# Mutating an antibody Fv against a DUF1292 domain-containing protein

The target is a DUF1292 domain-containing protein from a Mollicutes bacterium.

Target sequence: MERITKGELITLEDDARYVVVEVVEKDNKRYLYLVDETQKEVVIAEEIIENDEIIIETLDDINKIMEISKLVCERLRD

Starting Fv, numbered sequentially along each chain: VH: EVQLQESGPGLVKPSQSLSLTCTVTGYSINSIDEWNWLRQLPGNKLEWMGYILIDGDTSYNPSLKRRISITRDTSKNQFFLQLNSVTTEDTATYYCARGNFLRMNGFQYWGQGTSVTVSS VL: DIQMTQTTSSLSASLGDRVTISCRASQDVLIFLNWYQQKPDGTVKLLIYYITALASGVPSRFSGSGSGTDYSLTISNLDQDDIATYFCQQSFALPFTFGGGTKLEIK

Modelled complex:
Amino acid sequence: MERITKGELITLEDDARYVVVEVVEKDNKRYLYLVDETQKEVVIAEEIIENDEIIIETLDDINKIMEISKLVCERLRD
Amino acid sequence: EVQLQESGPGLVKPSQSLSLTCTVTGYSINSIDEWNWLRQLPGNKLEWMGYILIDGDTSYNPSLKRRISITRDTSKNQFFLQLNSVTTEDTATYYCARGNFLRMNGFQYWGQGTSVTVSS
Amino acid sequence: DIQMTQTTSSLSASLGDRVTISCRASQDVLIFLNWYQQKPDGTVKLLIYYITALASGVPSRFSGSGSGTDYSLTISNLDQDDIATYFCQQSFALPFTFGGGTKLEIK
């Protein structure tokens, strides 16, 4: 199964298209840092594999968003 | 309306510490913010010095080699810069600025800047 | 560190002109490229973020473009109020870094 990679363009449930700007892993979970095509919205989402399908769930917990955003920042430094 | 204002001494002697305060007014709620210090050295050289996040975590420009400390006092709605062991090469205009940590879209709010001269 | 280069340090133009200011990054910064205006009194204002997005209150005669390592700020219909120094900045990676600035004068 091919996992989502940075640089890809994906469509979410809101029918908006997002660029995958970065991918980070924490506690055996994969998170996507996404910017929409209009370059107005940023979301963080979890990539979940269920029954050989990729499900993308956006995060709305501010503490988790902060935690993952710090990992994105660290990844970009490298 | 959100305002940031730098304050502190304009003249500091070499080998001493530079201490500045940024006072933030008109803003009582935020979700994801960077509270930055920047400076402009001679020759239009803008340099990001570091930030503190609302949860207290800091990041610093490696160029400042552990001379820098950024702290905050949330009860006063202020954050602070300390730069130790200054030399004449630290003469600059210093700015505080607010950015958005999640969005990484630059600095939307700036203070007016304060001139600091390091001289004997 | 990501180096940001503005090879033109100053530029003269007439009222009503269109000017383009260039910026080059030492590596791809994706969308994380911003532009600032610094007025002669030292005040700084964000103009453009994400390469092309206008910051709040910025008139549409300002526009940004670019991709990869090469970026531009275009100012159309130059106004006296546009006398300033313009800086590009990357927010892709720490430390955040700025170009050397391009001073715009109206002749």

All structures and binding effects described here are predicted by computation, not measured.

## Light-chain F92L/A93F

Both CDR-L3 residues rest against target L76. What happens when the aromatic ring moves one position along?

Prediction: Affinity is expected to stay about the same, so the starting design remains the parent sequence. Light-chain L92 keeps the contact with target L76, while light-chain F93 meets target R77. This edge of the site seems to accept different hydrophobic arrangements.

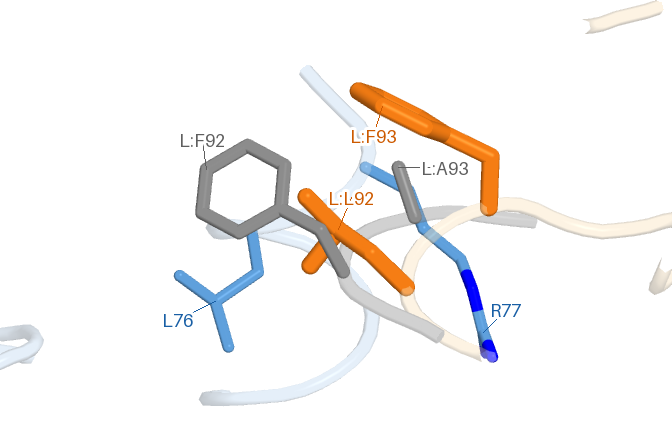
Light-chain F92L/A93F beside target L76 and R77, with old side chains gray, new ones orange and target residues blue. Dashes in these pictures mark polar contacts in a single prediction; a bond that most other predictions lack is treated as absent in the text.

## Heavy-chain S31E

This CDR-H1 serine has no steady contact with the target. What does glutamate do in its place?

Prediction: The mutation is predicted to strengthen binding and joins the parent sequence. The glutamate brushes target I62 and M66. Its longer reach may help, though such light contact does not fully explain the gain.

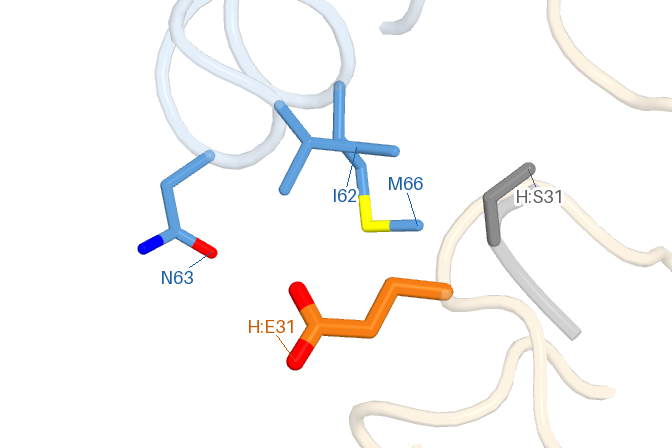
Heavy-chain S31E near target I62, N63 and M66, with the old binder laid onto the new pose.

## Heavy-chain I32L/M104R

I32 in CDR-H1 lies against target M66, and M104 in CDR-H3 against target L76. How does a mutant with leucine and arginine fare?

Prediction: It is expected to enhance affinity greatly and becomes the parent sequence. The leucine settles on target I62, while the arginine only grazes target Y33, C73 and L76. Leucine may fit the helix surface better, but neither mutation can be credited alone.

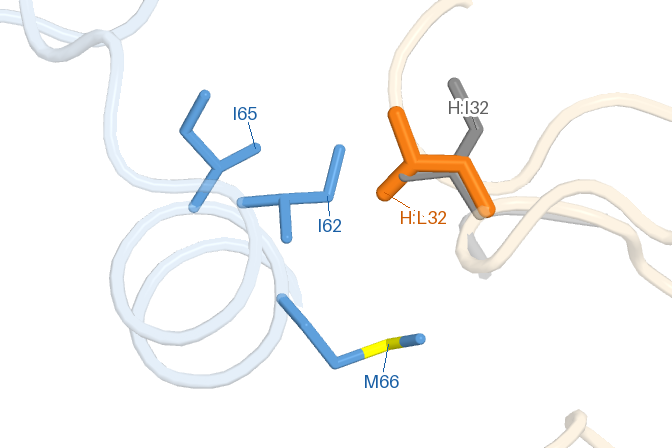
Heavy-chain I32L with target I62, I65 and M66.

## Heavy-chain R104Y / light-chain Y50Q

Heavy-chain R104 lightly touches target Y33, C73 and L76, and Y50 in CDR-L2 leans on target K40. What follows from adding one tyrosine and removing another?

Prediction: The pair is predicted to weaken binding sharply and is dropped. The mutant cannot be placed reliably on the target, so there are no contacts to explain the loss.

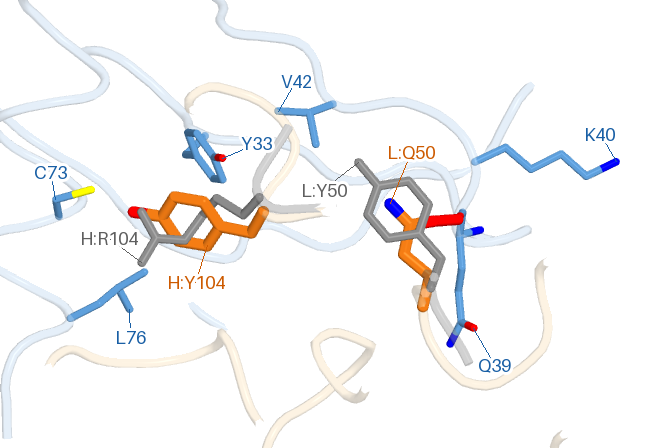
Heavy-chain R104Y and light-chain Y50Q with target Y33, Q39, K40, V42, C73 and L76.

## Heavy-chain F101V

F101 in CDR-H3 spans target helix residues M66, S69, K70 and C73. How does the smaller valine compare?

Prediction: Expected affinity hardly moves, and the parent sequence stays. Valine contacts only target S69, and heavy-chain R103 loses its hydrogen bond to the target K40 backbone. New packing may compensate: heavy-chain L53 on target K70, heavy-chain D55 on target M66, and light-chain I2 on target D78.

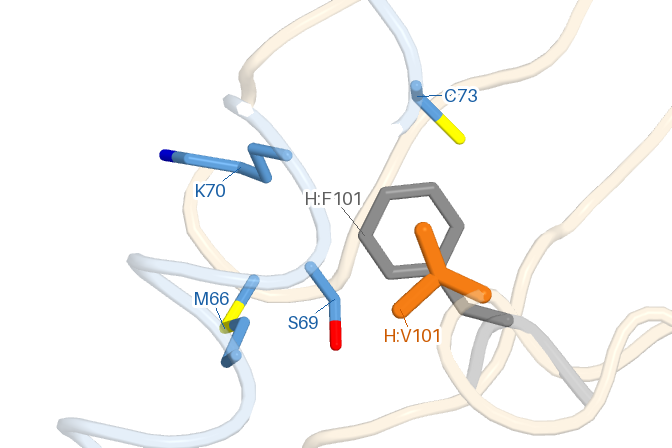
Heavy-chain F101V with target M66, S69, K70 and C73.

## Heavy-chain R104L / light-chain L30S

Heavy-chain R104 skims target Y33, C73 and L76, while L30 in CDR-L1 sits against target V21. What if the first becomes hydrophobic and the second small and polar?

Prediction: This is expected to reduce affinity, and neither mutation is kept. The leucine contacts target C73, but the serine scarcely reaches target V21. Losing the charge or the hydrophobic cover may outweigh gains elsewhere, which include a backbone hydrogen bond from heavy-chain R103 to target Y33.

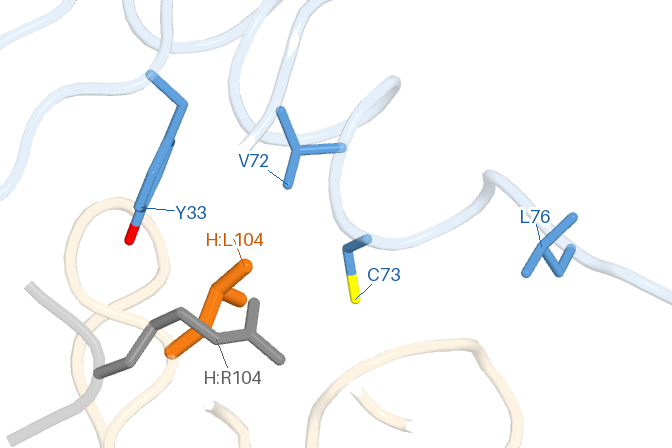
Heavy-chain R104L with target Y33, V72, C73 and L76.

## Heavy-chain L32Y/D55K

Heavy-chain L32 touches target I62, and D55 in CDR-H2 forms a salt bridge with target K70. What do an added ring and a reversed charge bring?

Prediction: Binding is predicted to weaken greatly, leaving the parent sequence unchanged. No dependable bound structure emerges. Repulsion between the new lysine and target K70 is plausible, as is crowding by the tyrosine.

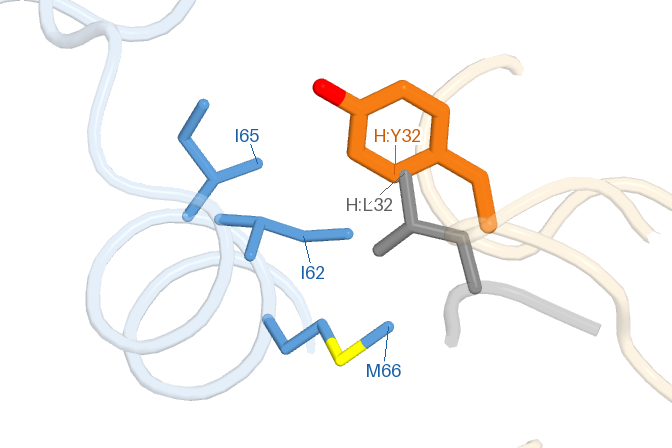
Heavy-chain L32Y with target I62, I65 and M66.

## Heavy-chain D55S

Here the aspartate paired with target K70 changes alone. What is the effect of a neutral serine?

Prediction: Serine is expected to reduce affinity, so aspartate stays. The salt bridge gives way to a faint contact with target K70, suggesting that this position needs negative charge and that polarity is not enough.

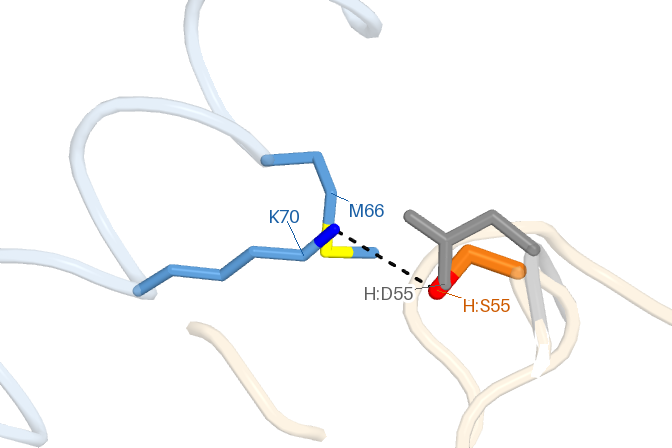
Heavy-chain D55S with target M66 and K70.

## Light-chain F32L/F92W

F32 in CDR-L1 covers target strand residues Y33 and V35, and F92 in CDR-L3 meets target L76. What comes of shrinking one and enlarging the other?

Prediction: Much weaker binding is predicted, and the mutant is set aside. The leucine merely brushes target V21, while the tryptophan contacts target V21 and L76. Light-chain Y50 picks up target V35, but the lost aromatic packing against target Y33 may be costly.

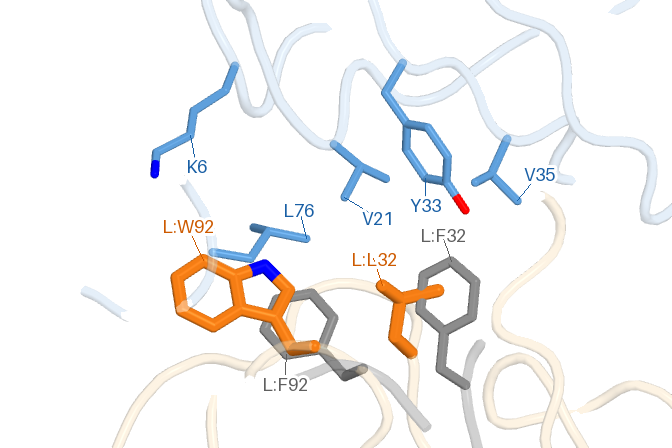
Light-chain F32L/F92W with target K6, V21, Y33, V35 and L76.

## Heavy-chain Y51S/D55I

In CDR-H2, Y51 just reaches target C73, and D55 pairs with target K70. How do serine and isoleucine perform?

Prediction: Together they are expected to reduce affinity substantially and are not retained. The serine has no steady contact, the isoleucine lies on target M66, and heavy-chain F101 loses target C73. Hydrophobic contact probably cannot replace the salt bridge, though removing the tyrosine may also matter.

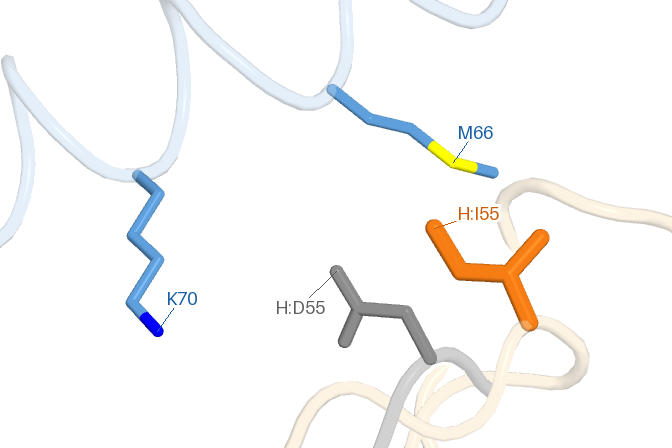
Heavy-chain D55I with target M66 and K70.

## Heavy-chain S59D/F101L

S59 in CDR-H2 has no steady partner, whereas heavy-chain F101 touches target M66, S69, K70 and C73. What happens with aspartate and leucine?

Prediction: The mutant is predicted to strengthen binding and becomes the parent sequence. The aspartate forms a salt bridge with target R77, despite sitting near the like-charged target E74. The leucine contacts target S69, and heavy-chain L53 gains target K70. Bringing position 59 into the interface may help, but its share is not isolated.

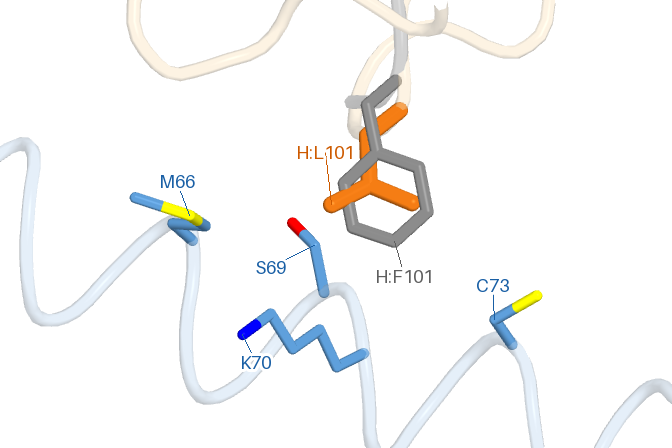
Heavy-chain F101L with target M66, S69, K70 and C73.

## Heavy-chain Y51F/D59L

Heavy-chain Y51 grazes target C73, and heavy-chain D59 pairs with target R77 close to target E74. What if both become nonpolar?

Prediction: Little change in affinity is expected, and the parent sequence stands. Both new side chains contact target C73, and the leucine also meets target E74. Added packing and relief of repulsion may offset losing the salt bridge and a hydrogen bond between light-chain T52 and target K40.

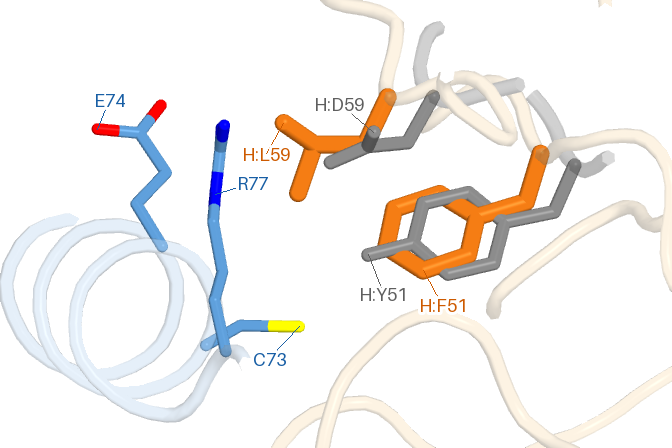
Heavy-chain Y51F/D59L with target C73, E74 and R77.

## Heavy-chain L53W / light-chain Y50N

L53 in CDR-H2 rests on target K70, and light-chain Y50 on target K40. How does a larger residue at the first and a smaller one at the second affect binding?

Prediction: The combination is predicted to weaken binding severely and is discarded. Both contacts persist, and the tryptophan adds target M66. However, heavy-chain E31 and L32 lose target I62 and I65 respectively, and light-chain T52 loses its hydrogen bond. The bulky ring may displace CDR-H1.

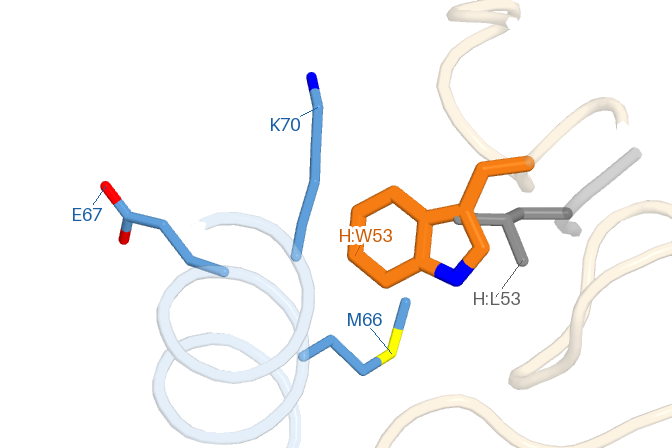
Heavy-chain L53W with target M66, E67 and K70.

## Heavy-chain D57E/L102W

D57 in CDR-H2 forms a salt bridge with target K70. L102 in CDR-H3 nestles among target Y33, V42, I44 and I65, with a backbone hydrogen bond to that tyrosine. What does enlarging both do?

Prediction: It is expected to reduce affinity, so the parent sequence is kept. The salt bridge and hydrogen bond survive, but the glutamate approaches target E74 and the tryptophan does not pack against target Y33. Repulsion or a poorer fit could be responsible.

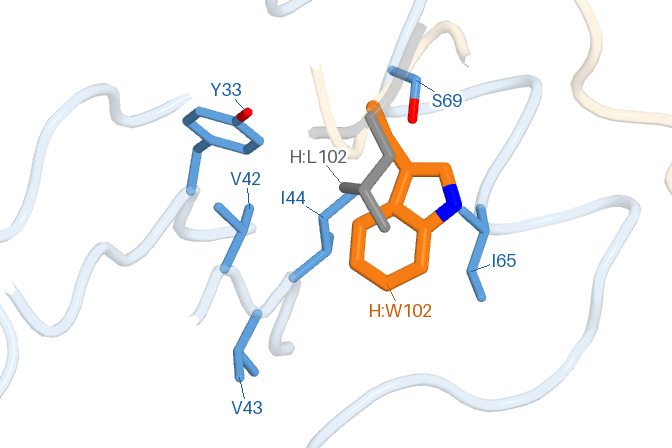
Heavy-chain L102W with target Y33, V42, V43, I44, I65 and S69.

## Heavy-chain L102N / light-chain T52A

Heavy-chain L102 occupies that same hydrophobic patch, and T52 in CDR-L2 hydrogen-bonds to target K40. How do asparagine and alanine compare?

Prediction: Weaker binding is predicted, and neither carries forward. The asparagine keeps the backbone bond to target Y33 but packs only against target I65, while the alanine has no steady contact. A polar amide probably suits the patch poorly, and the lost threonine bond may contribute.

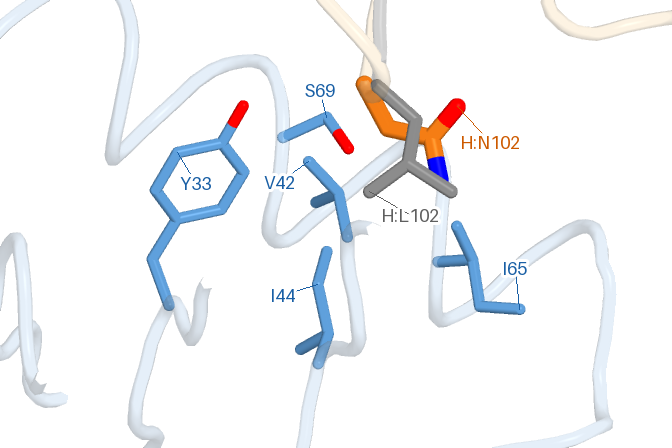
Heavy-chain L102N with target Y33, V42, I44, I65 and S69.

## Heavy-chain D59E / light-chain F92M

Heavy-chain D59 pairs with target R77 near target E74, and light-chain F92 lies on target L76. What do a longer acid and a flexible methionine change?

Prediction: Binding is predicted to hold roughly steady, so the parent sequence remains. The glutamate keeps the salt bridge and avoids target E74. That benefit may be cancelled by a fainter contact with target L76 and lost backbone hydrogen bonds from light-chain D1 and I2 to target D78.

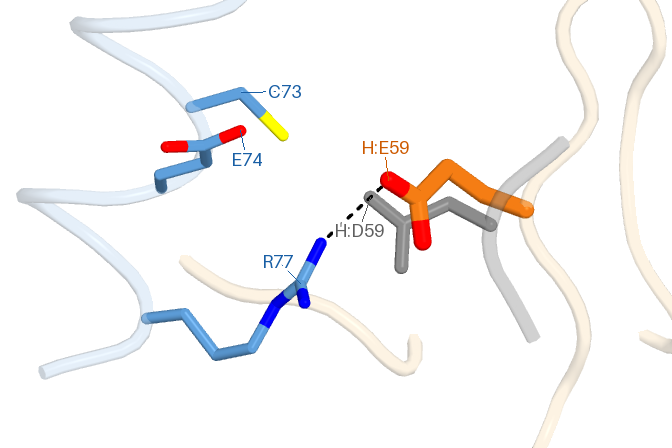
Heavy-chain D59E with target C73, E74 and R77.

## Heavy-chain L101N/R104W

In CDR-H3, L101 contacts target S69, and R104 now lies against target Y33. What results from an amide and a large aromatic ring?

Prediction: These mutations are expected to reduce affinity steeply and are not adopted. The modelled complex is too uncertain to show why, although every mutant that replaces this arginine has fared worse, each time alongside a second mutation.

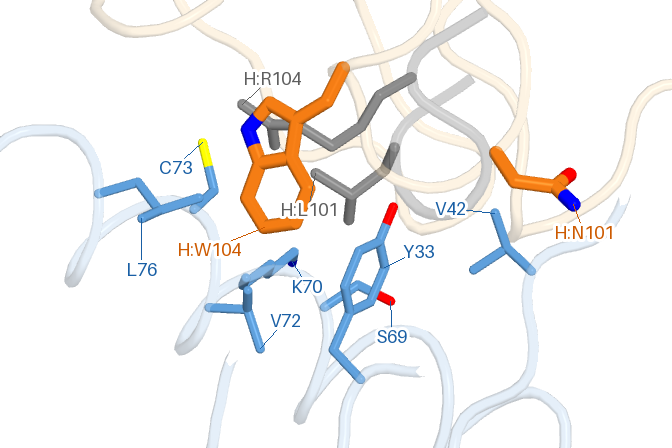
Heavy-chain L101N/R104W with target Y33, V42, S69, K70, V72, C73 and L76.

## Light-chain Y50R

This CDR-L2 tyrosine lies along target K40. What does arginine do there?

Prediction: Arginine is predicted to weaken binding, so tyrosine stays. A hydrogen bond to the target Q39 backbone replaces the packing, and light-chain D1 and I2 lose their backbone bonds to target D78. A neutral ring probably suits the lysine's hydrocarbon stretch better than another positive charge does.

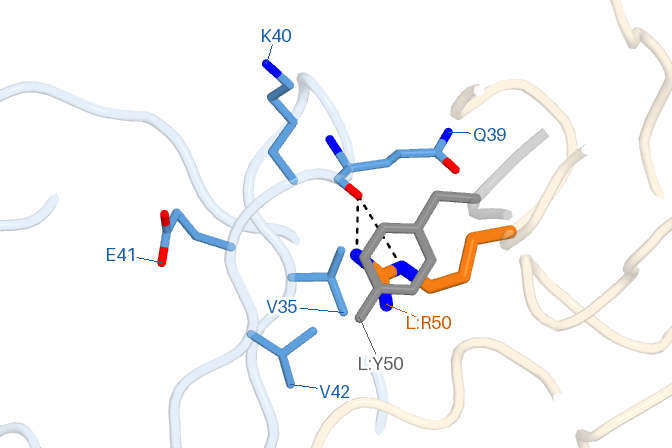
Light-chain Y50R with target V35, Q39, K40, E41 and V42.

## Heavy-chain S31E/I32L/S59D/F101L/M104R

The best design overall combines these heavy-chain mutations with the original light chain, and it is predicted to bind far more strongly than the starting Fv.

Final sequence: VH: EVQLQESGPGLVKPSQSLSLTCTVTGYSINELDEWNWLRQLPGNKLEWMGYILIDGDTDYNPSLKRRISITRDTSKNQFFLQLNSVTTEDTATYYCARGNLLRRNGFQYWGQGTSVTVSS VL: DIQMTQTTSSLSASLGDRVTISCRASQDVLIFLNWYQQKPDGTVKLLIYYITALASGVPSRFSGSGSGTDYSLTISNLDQDDIATYFCQQSFALPFTFGGGTKLEIK

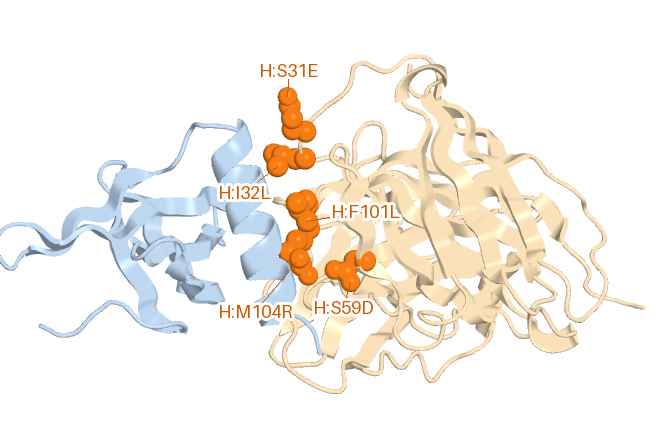
The final complex, with the target pale blue, the binder pale orange and side chains that differ from the start as orange spheres.

## What this target wants from a binder

Along the target helix, the predictions favor acids at heavy-chain 55 and 57 to pair with target K70, with the clearest evidence at 55. They also favor heavy-chain E31 and L32 beside target I62 and M66. In CDR-H3, they favor leucine at 102, where the target's helix and strands meet, and arginine at 104. Over the strands, they favor aromatic rings at light-chain 32 and 50. Most of these preferences are inferred from paired mutations.

Other positions look more permissive. Heavy-chain 101 and light-chain 92 accept several hydrophobic side chains, and heavy-chain 59 accepts either acid or, alongside heavy-chain Y51F, leucine.

The predictions argue against removing the charge at heavy-chain 55 or placing arginine at light-chain 50. Paired mutations also caution against tryptophan at heavy-chain 53, 102 or 104, a polar residue at heavy-chain 102, and loss of the ring at light-chain 32.